The binder covers a patch of β-strands and flanking loops on a ChsH2 C-terminal OB-fold domain-containing protein from Mycobacteriales, whose sequence here may be a single domain. The surface mixes aromatic and aliphatic side chains with exposed backbone and a few charges. All structures and binding outcomes here are computational predictions, not experimental measurements.

Target sequence: MAAVTSTGSVTSAPRTGATGSGPSELTDRPNKRRAGEVAGGLAVAESRPQVVDGLLRGARCSRCAHPSAQPDVPWCPVCFGPVEECGFDPEGVVWAATTVHLPVGRWAAPFGLAYIDVDDGPRVLVHVAHDPLPRGGDRVGFGITDDGDLAQHGVGDGQNGDPR

Starting binder, 90 residues: GEGELEDEIVYYLLKDLFELFIDKYDDEDNEITIRIDKSNYKEIIKELKKYFKAQGFSDDDIDYAVDYFKDLVEKNGDKPYFVKEPHKKN

Co-folded model of the target and the binder:
């Protein structure tokens, strides 16, 4: 009589309390999930970049030095090596900029949008002035709006009306 | 809350649109108006779906984002949506 104990595979499917199933589930009830659990899982898609206590939160790969603007990436997106959380000064050089003539979300048109190459850091999307729009090579410092968007100092979404 | 999901969707929408238009039009020295209309609408939606799927959004959230984008374009008609300004990029 073979021990039926080898039925573990079937019984491991949605066990009691395993709604999030799996050994190291993300633990809450997120309504979004990355499909990038390729070799052991990539966590939920990165939240928007954040500035906290005057630093852009992020991570840096200890193998290839690739910087990321989210501290919770589980591995380097380039080489899959380990990453360590770090902060970056929220300032850098405009890589590209545009004026958006489409009101999107909380942002009334027109508004400026730019990729900023953060010094020794990641490229991040930042709302910028649009009259005049910064040019490639200009230096831009930024913070975060009350609604969680990165924005050049003095630029707001108009929601709060605060000079920034 | 509900506003947090919309804010994330808007962020990734702007990011994807900006990436798409930089890649297509970044090499010109002149100001360019990059329009979104019925002629390129479906292709942009196809790219949005790919982008959002790669970012880990659920199918329901992707449907929401696509509907959001469709409504946005329909409400704004034939207005220019992105204007590339002449400037140094190096």
């Amino acid at each position: 009589m073979a021990a039926v104990t080898s039925t573990g595979s079937v019984t491991s499917a949605p066990r009691t309390g395993a709604t999030g199933s799996g050994p190291s589930e993300l633990t809450d009830r997120p309504n979004k999930r990355r499909a990038g659990e390729v070799a052991g899982g990539l966590a939920v898609a990165e939240s928007r970049p954040q500035v906290v206590d005057g630093l852009l939160r992020g991570a840096r790969c200890s193998r290839c030095a690739h910087p990321s603007a989210q501290p919770d990436v589980p591995w380097c997106p380039v080489c899959f090596g380990p990453v360590e959380e770090c902060g970056f000064d929220p300032e850098g050089v405009v890589w590209a900029a545009t004026t958006v003539h489409l009101p999107v979300g909380r942002w009334a048109a027109p508004f400026g949008l730019a990729y900023i190459d953060v010094d020794d850091g990641p490229r991040v999307l930042v709302h910028v002035a649009h009259d005049p729009l910064p040019r490639g090579g200009d230096r831009v410092g930024f913070g975060i709006t009350d609604d969680g968007d990165l924005a050049q100092h003095g630029v707001g979404d108009g929601q709060n009306g605060d000079p920034r | 809350g509900e506003g947090e999901l919309e804010d994330e969707i808007v962020y990734y929408l702007l990011k994807d649109l900006f990436e798409l238009f930089i890649d297509k039009y970044d090499d010109e020295d002149n100001e360019i108006t990059i329009r979104i209309d019925k002629s390129n609408y479906k292709e942009i939606i196809k790219e949005l779906k790919k982008y959002f799927k790669a970012q880990g959004f659920s199918d329901d959230d992707i449907d929401y984002a696509v509907d959001y984008f469709k409504d946005l374009v329909e409400k704004n008609g034939d207005k220019p949506y992105f204007v590339k300004e002449p400037h140094k990029k190096n």

The binder's first helix lies across the target's L113, Y115 and L125, its third helix meets the target loop from L102 to G105, and its second strand pairs with the target strand around T99. Each mutant is built on the current lead, initially the starting binder, and compared with it.

The first mutant changes E to Y at position 8 and K to N at position 89. The calculation neither favors nor disfavors it. Binder E8 only grazes the target, whereas the tyrosine rests against target R33 and S47 and hydrogen-bonds to S47 and the A45 backbone. These added contacts bring no net gain, and the lead stands.

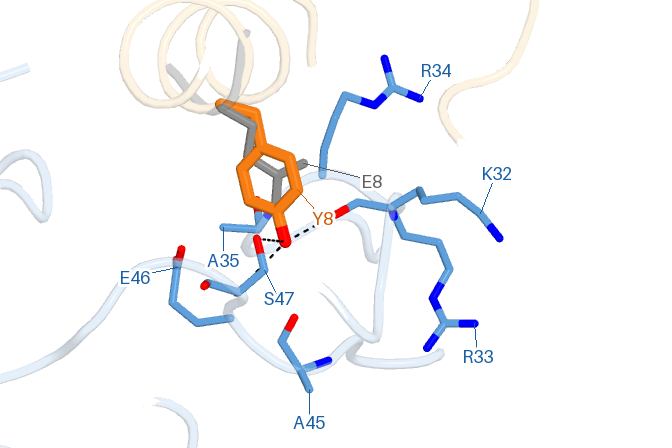
E to Y at position 8 near target R33, A45 and S47, with the old binder overlaid on the new pose; old side chain gray, new orange, target residues blue. The close-ups each come from a single predicted structure, whose polar contacts are dashed; only those that persist from model to model count as bonds in the text.

Changing E to R at position 8, Y to K at position 51 and F to M at position 82 is favored by the calculation. Binder R8 merely brushes target A45 to R48, K51 has no lasting contact, and M82 keeps target V100 but leaves T98. The binder shifts, bringing its Y12 against target E46. Arginine may suit that acidic neighbor, though no change can be credited alone. All three enter the current lead.

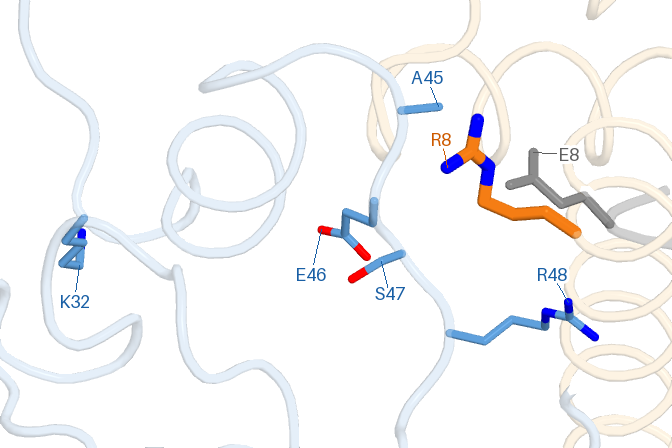
E to R at position 8, beside target A45, E46, S47 and R48.

With Y to M at position 12 and E to N at position 85, binding is about as likely as before, by the model. Methionine gives up the tyrosine's hydrogen bonds to target E46, S47 and Q70 but still lies against E46, while binder N85 stays on target L133. New contacts, including a salt bridge from binder K15 to E46, may compensate. Neither change is kept.

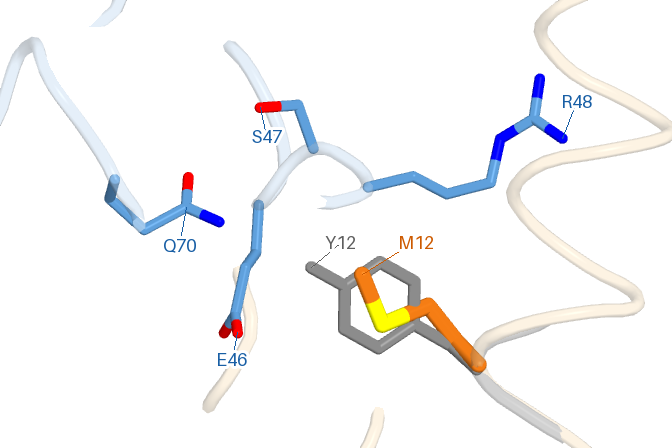
Y to M at position 12, near target E46, S47 and Q70.

A mutant with Y to F at position 11 and K to I at position 84 is more likely to bind, by the model. The binder's ring at 11 sits against target R48, P49 and L125 with or without its hydroxyl, and position 84 hardly reaches the target either way. Shedding a polar group from a largely greasy contact could help, but the contacts do not separate the changes. This becomes the current lead.

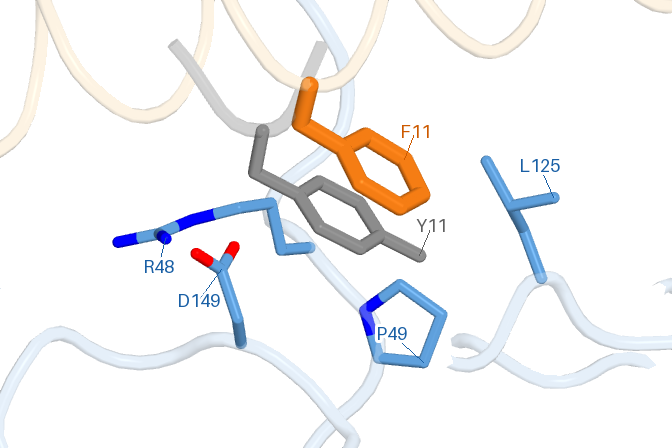
Y to F at position 11, among target R48, P49 and L125.

Next come D to E at position 23 and V to E at position 83, a pair disfavored by the calculation. Binder residue 23 stays clear of the target. E83 preserves the backbone hydrogen bonds to target T98 and T99 and adds contact with H101. The pose moves, however, and binder M82 and K88 lose their hold on target T98 and W95, which may outweigh the addition.

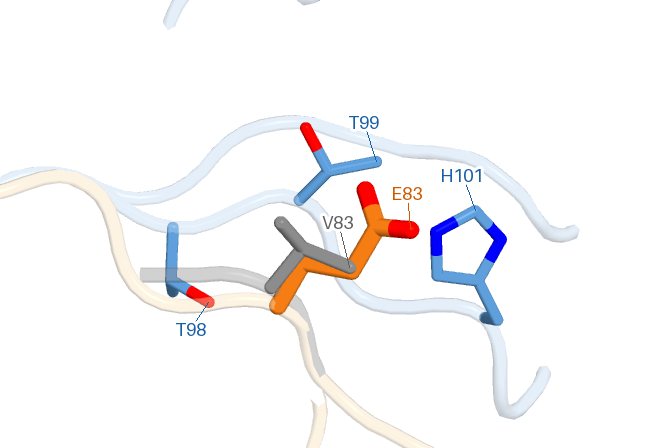
V to E at position 83, beside target T98, T99 and H101.

The combination of E to W at position 19, K to F at position 79 and I to E at position 84 is strongly disfavored, and the model cannot place the binder reliably. In the lead, binder E19 hydrogen-bonds to target Y115 and binder K79 leans on target L102. A bulky tryptophan could disrupt the former, but without a trustworthy structure the cause stays open.

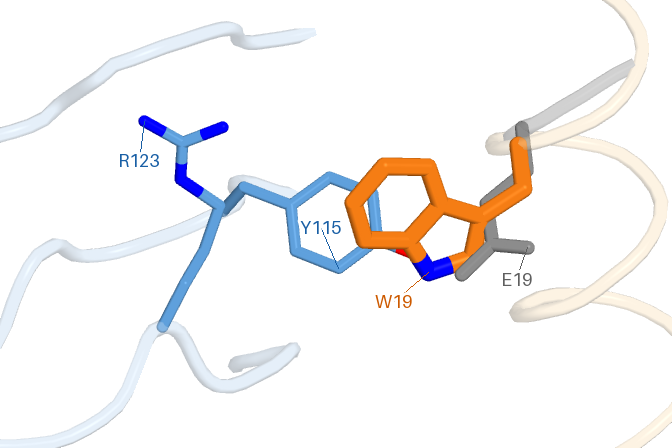
E to W at position 19, overlaid on the lead's pose near target Y115 and R123.

Changing F to V at position 57, E to M at position 85 and N to M at position 90 makes binding less likely, by the model. The smaller binder V57 no longer reaches target A45. M85 retains target L133 but loses the backbone pairing with A97, and binder K88 lets go of target W95. The binder's tail appears to loosen.

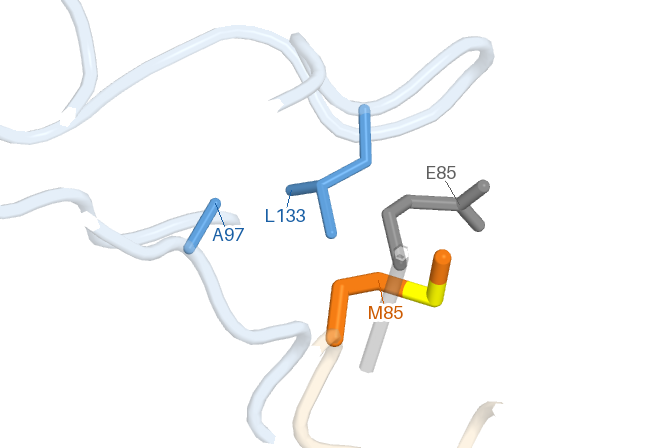
E to M at position 85, next to target A97 and L133.

The calculation strongly disfavors E to S at position 2, F to Y at position 18 and K to M at position 79, and yields no dependable pose. Binder F18 normally nestles among target A96 to T98, L113 to Y115 and L125, where an added hydroxyl could be crowded or left without a partner. That is only an inference, especially as this mutant, too, removes binder K79 from target L102.

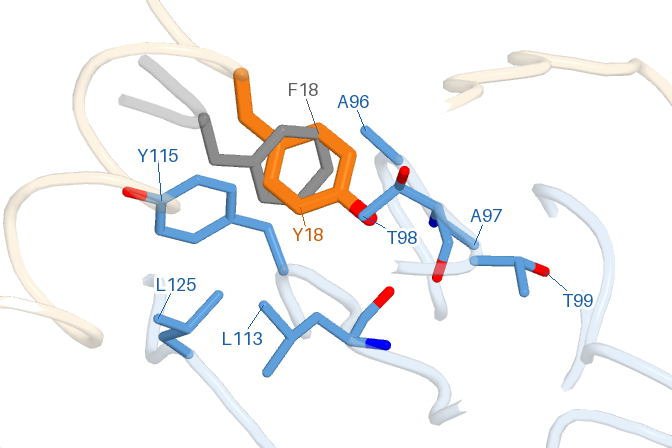
F to Y at position 18, overlaid on the lead's pose among target A96, T98, L113, Y115 and L125.

With L to M at position 14 and F to Y at position 57, the binder is far less likely to bind, by the model. Binder M14 keeps target V104 and F111 but trades L113 for V100, and Y57 leaves target A45 to skim E46. Branched leucine may fill this hydrophobic hollow better than flexible methionine, although the loss at 57 could also matter.

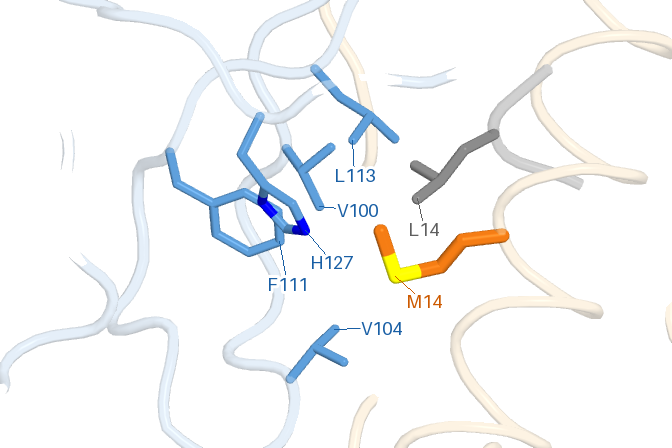
L to M at position 14, among target V100, V104, F111 and L113.

Y to S at position 68 and H to I at position 87 leave the prediction essentially unchanged. Binder S68 drops the hydrogen bond to the target's G105 backbone, while I87 covers target W95 and A96 as histidine does. Binder K88 loses its bond to W95, and binder R8 gains one to target A45. These outlying bonds seem exchangeable, and the lead remains.

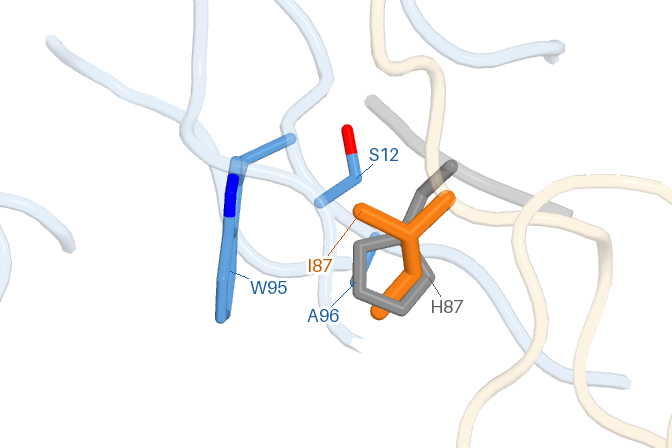
H to I at position 87 by target W95 and A96, with the old binder overlaid on the new pose.

A mutant carrying E to W at position 6, L to I at position 13 and V to I at position 83 is disfavored by the calculation. Binder W6 gains target G105, I83 adds H101 with its strand pairing intact, and I13 loses only a faint touch on V104. The pose shifts, but the contacts do not explain the decline.

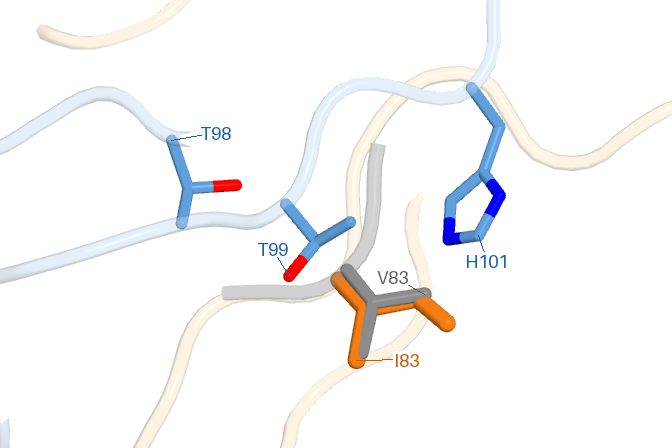
V to I at position 83 by target T98, T99 and H101, with the old binder overlaid on the new pose.

Binding is less likely, by the model, after I to V at position 22, A to L at position 54 and I to V at position 84. Binder I22 spans target W95 and Y115, whereas the shorter valine reaches only W95. Positions 54 and 84 have little or no target contact before or after, so the lost reach is a plausible cause.

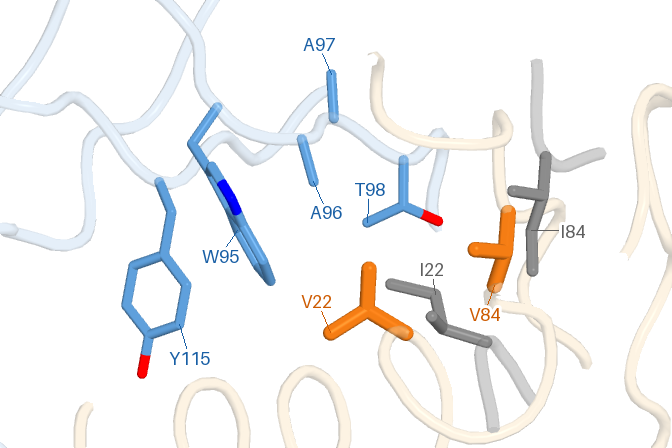
I to V at positions 22 and 84, near target W95, A97, T98 and Y115.

The calculation is indifferent to I to L at position 22 with Q to M at position 55. Binder L22 touches both target rings, W95 and Y115, as well as A96, and M55 gives up only glancing contacts. Alongside the valine result, this suggests that size matters more than branching at 22. The lead is retained.

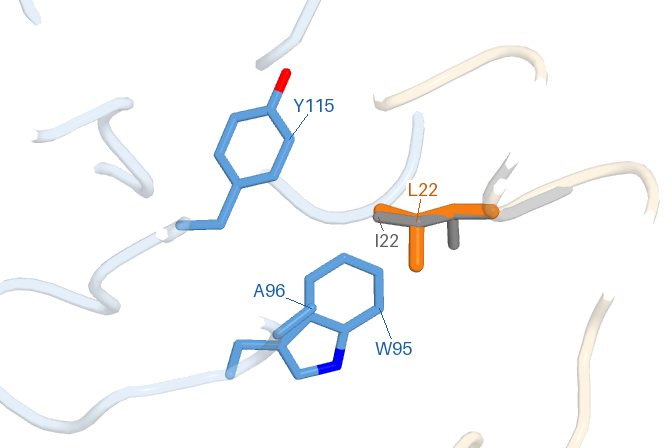
I to L at position 22 by target W95, A96 and Y115, with the old binder overlaid on the new pose.

N to Y at position 76 with P to A at position 80 is favored by the calculation. Binder N76 touches only target L102, while the tyrosine covers P103 too, a natural pairing of aromatic ring and proline. Binder residue 80 moves its contact from target H101 to L102, and binder Q55 gains a backbone bond with target A45. Fuller cover of the nonpolar loop probably helps. Both changes join the current lead.

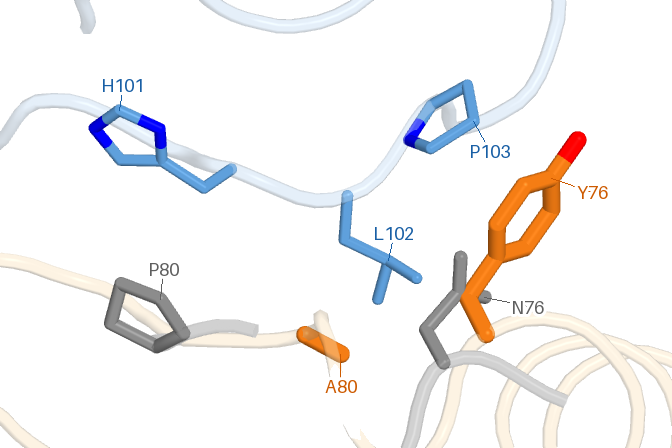
N to Y at position 76 and P to A at position 80, against target H101, L102 and P103.

Changing K to L at position 15 and V to L at position 83 makes binding much less likely, by the model. Locally little differs: binder L15 still meets target L125, and L83 still pairs with the target strand. But the binder shifts, its D7 no longer lies against target R106, and its Q55 releases target A45. The contacts do not reveal which leucine is responsible.

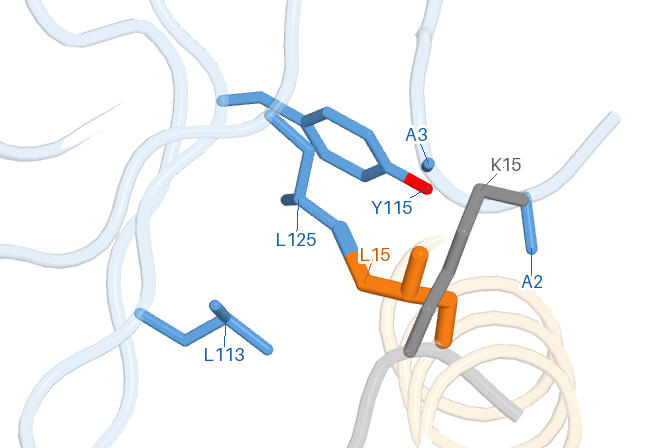
K to L at position 15, near target L113, Y115 and L125.

R to Y at position 8, D to N at position 29 and P to K at position 86 are together strongly disfavored by the calculation. Binder Y8 settles on target S47 and R48, and K86 on W95, yet binder I22 loses target Y115 and binder Q55 and F57 lose A45. Tyrosine at 8 was tolerated earlier, so removing the rigid proline may contribute.

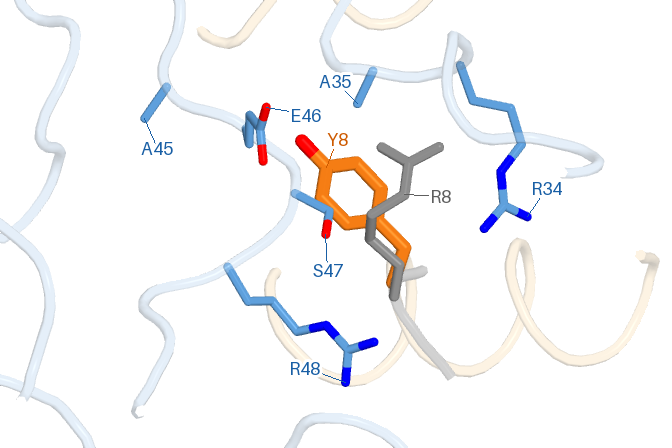
R to Y at position 8, beside target S47 and R48.

For Q to A at position 55 and V to E at position 83, the model finds binding no more or less likely. Binder A55 moves its backbone bond from target A45 to E46, which binder Y12 releases. E83 now hydrogen-bonds to target H101, suggesting that glutamate is acceptable here and that its earlier setback depended on context. The lead holds.

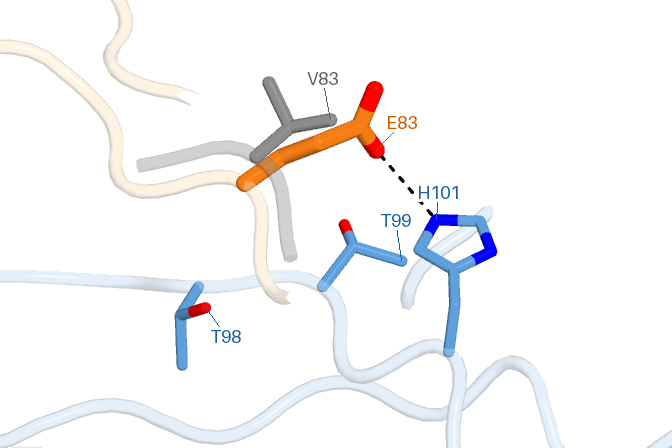
V to E at position 83, with target T98, T99 and H101.

Pairing V to E at position 83 with E to Q at position 85 also comes out level in the calculation. Binder E83 again bonds to target H101, and Q85 adds a hydrogen bond to target R135 while keeping A97 and L133. Binder Y12 and Q55 lose their bonds to target E46 and A45, perhaps canceling the gains. Neither change is adopted.

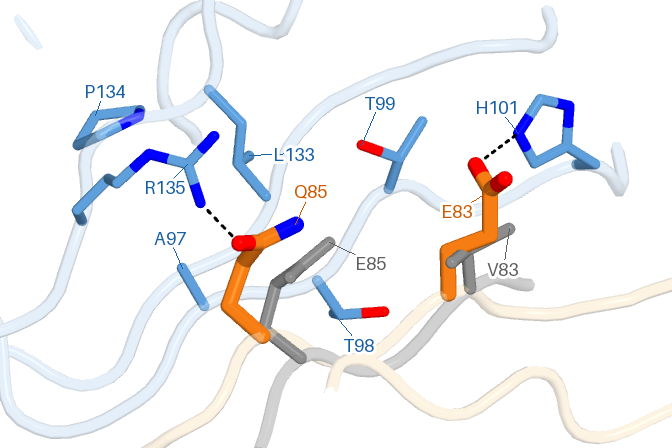
V to E at position 83 and E to Q at position 85, near target A97, H101, L133 and R135.

The best design is therefore the lead carrying R8, F11, K51, Y76, A80, M82 and I84. By the model, it is far more likely to bind than the starting binder, and its predicted interface is confident.

Final sequence: GEGELEDRIVFYLLKDLFELFIDKYDDEDNEITIRIDKSNYKEIIKELKKKFKAQGFSDDDIDYAVDYFKDLVEKYGDKAYMVIEPHKKN

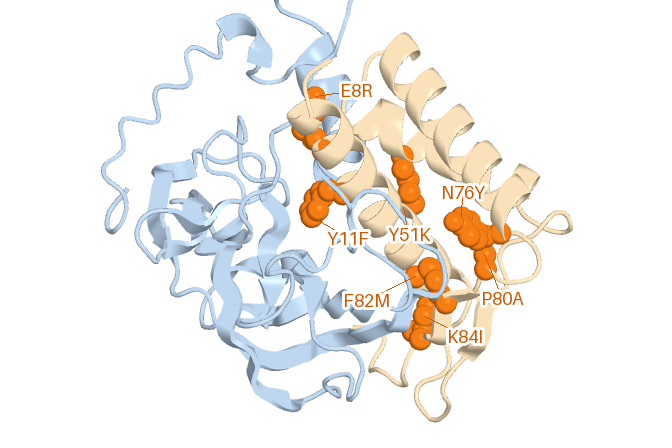
The final complex, with the target pale blue, the binder pale orange and side chains that differ from the start as orange spheres.

On this target, the predictions favor a hydrophobic helix face: phenylalanine at binder position 11 against target P49 and L125, leucine at 14 against V104, F111 and L113, phenylalanine at 18 on the strands, and isoleucine or leucine at 22 spanning W95 and Y115. Around it, the favored design keeps binder D7 paired with target R106, K15 on L125, E19 bonded to Y115 and F57 on A45. Binder L72 and Y76 cover the target's L102 loop, while binder residues 81, 83 and 85 bond to its strand through the backbone, with valine or glutamate acceptable at 83.

The predictions argue against shortening 22, replacing L14, K15 or F57, adding a hydroxyl at 18 or bulk at 19, and putting leucine or isoleucine at 83, though each was tried only alongside other changes. Extra hydrogen bonds at the rim bring no clear predicted gain, especially when established contacts are lost in exchange.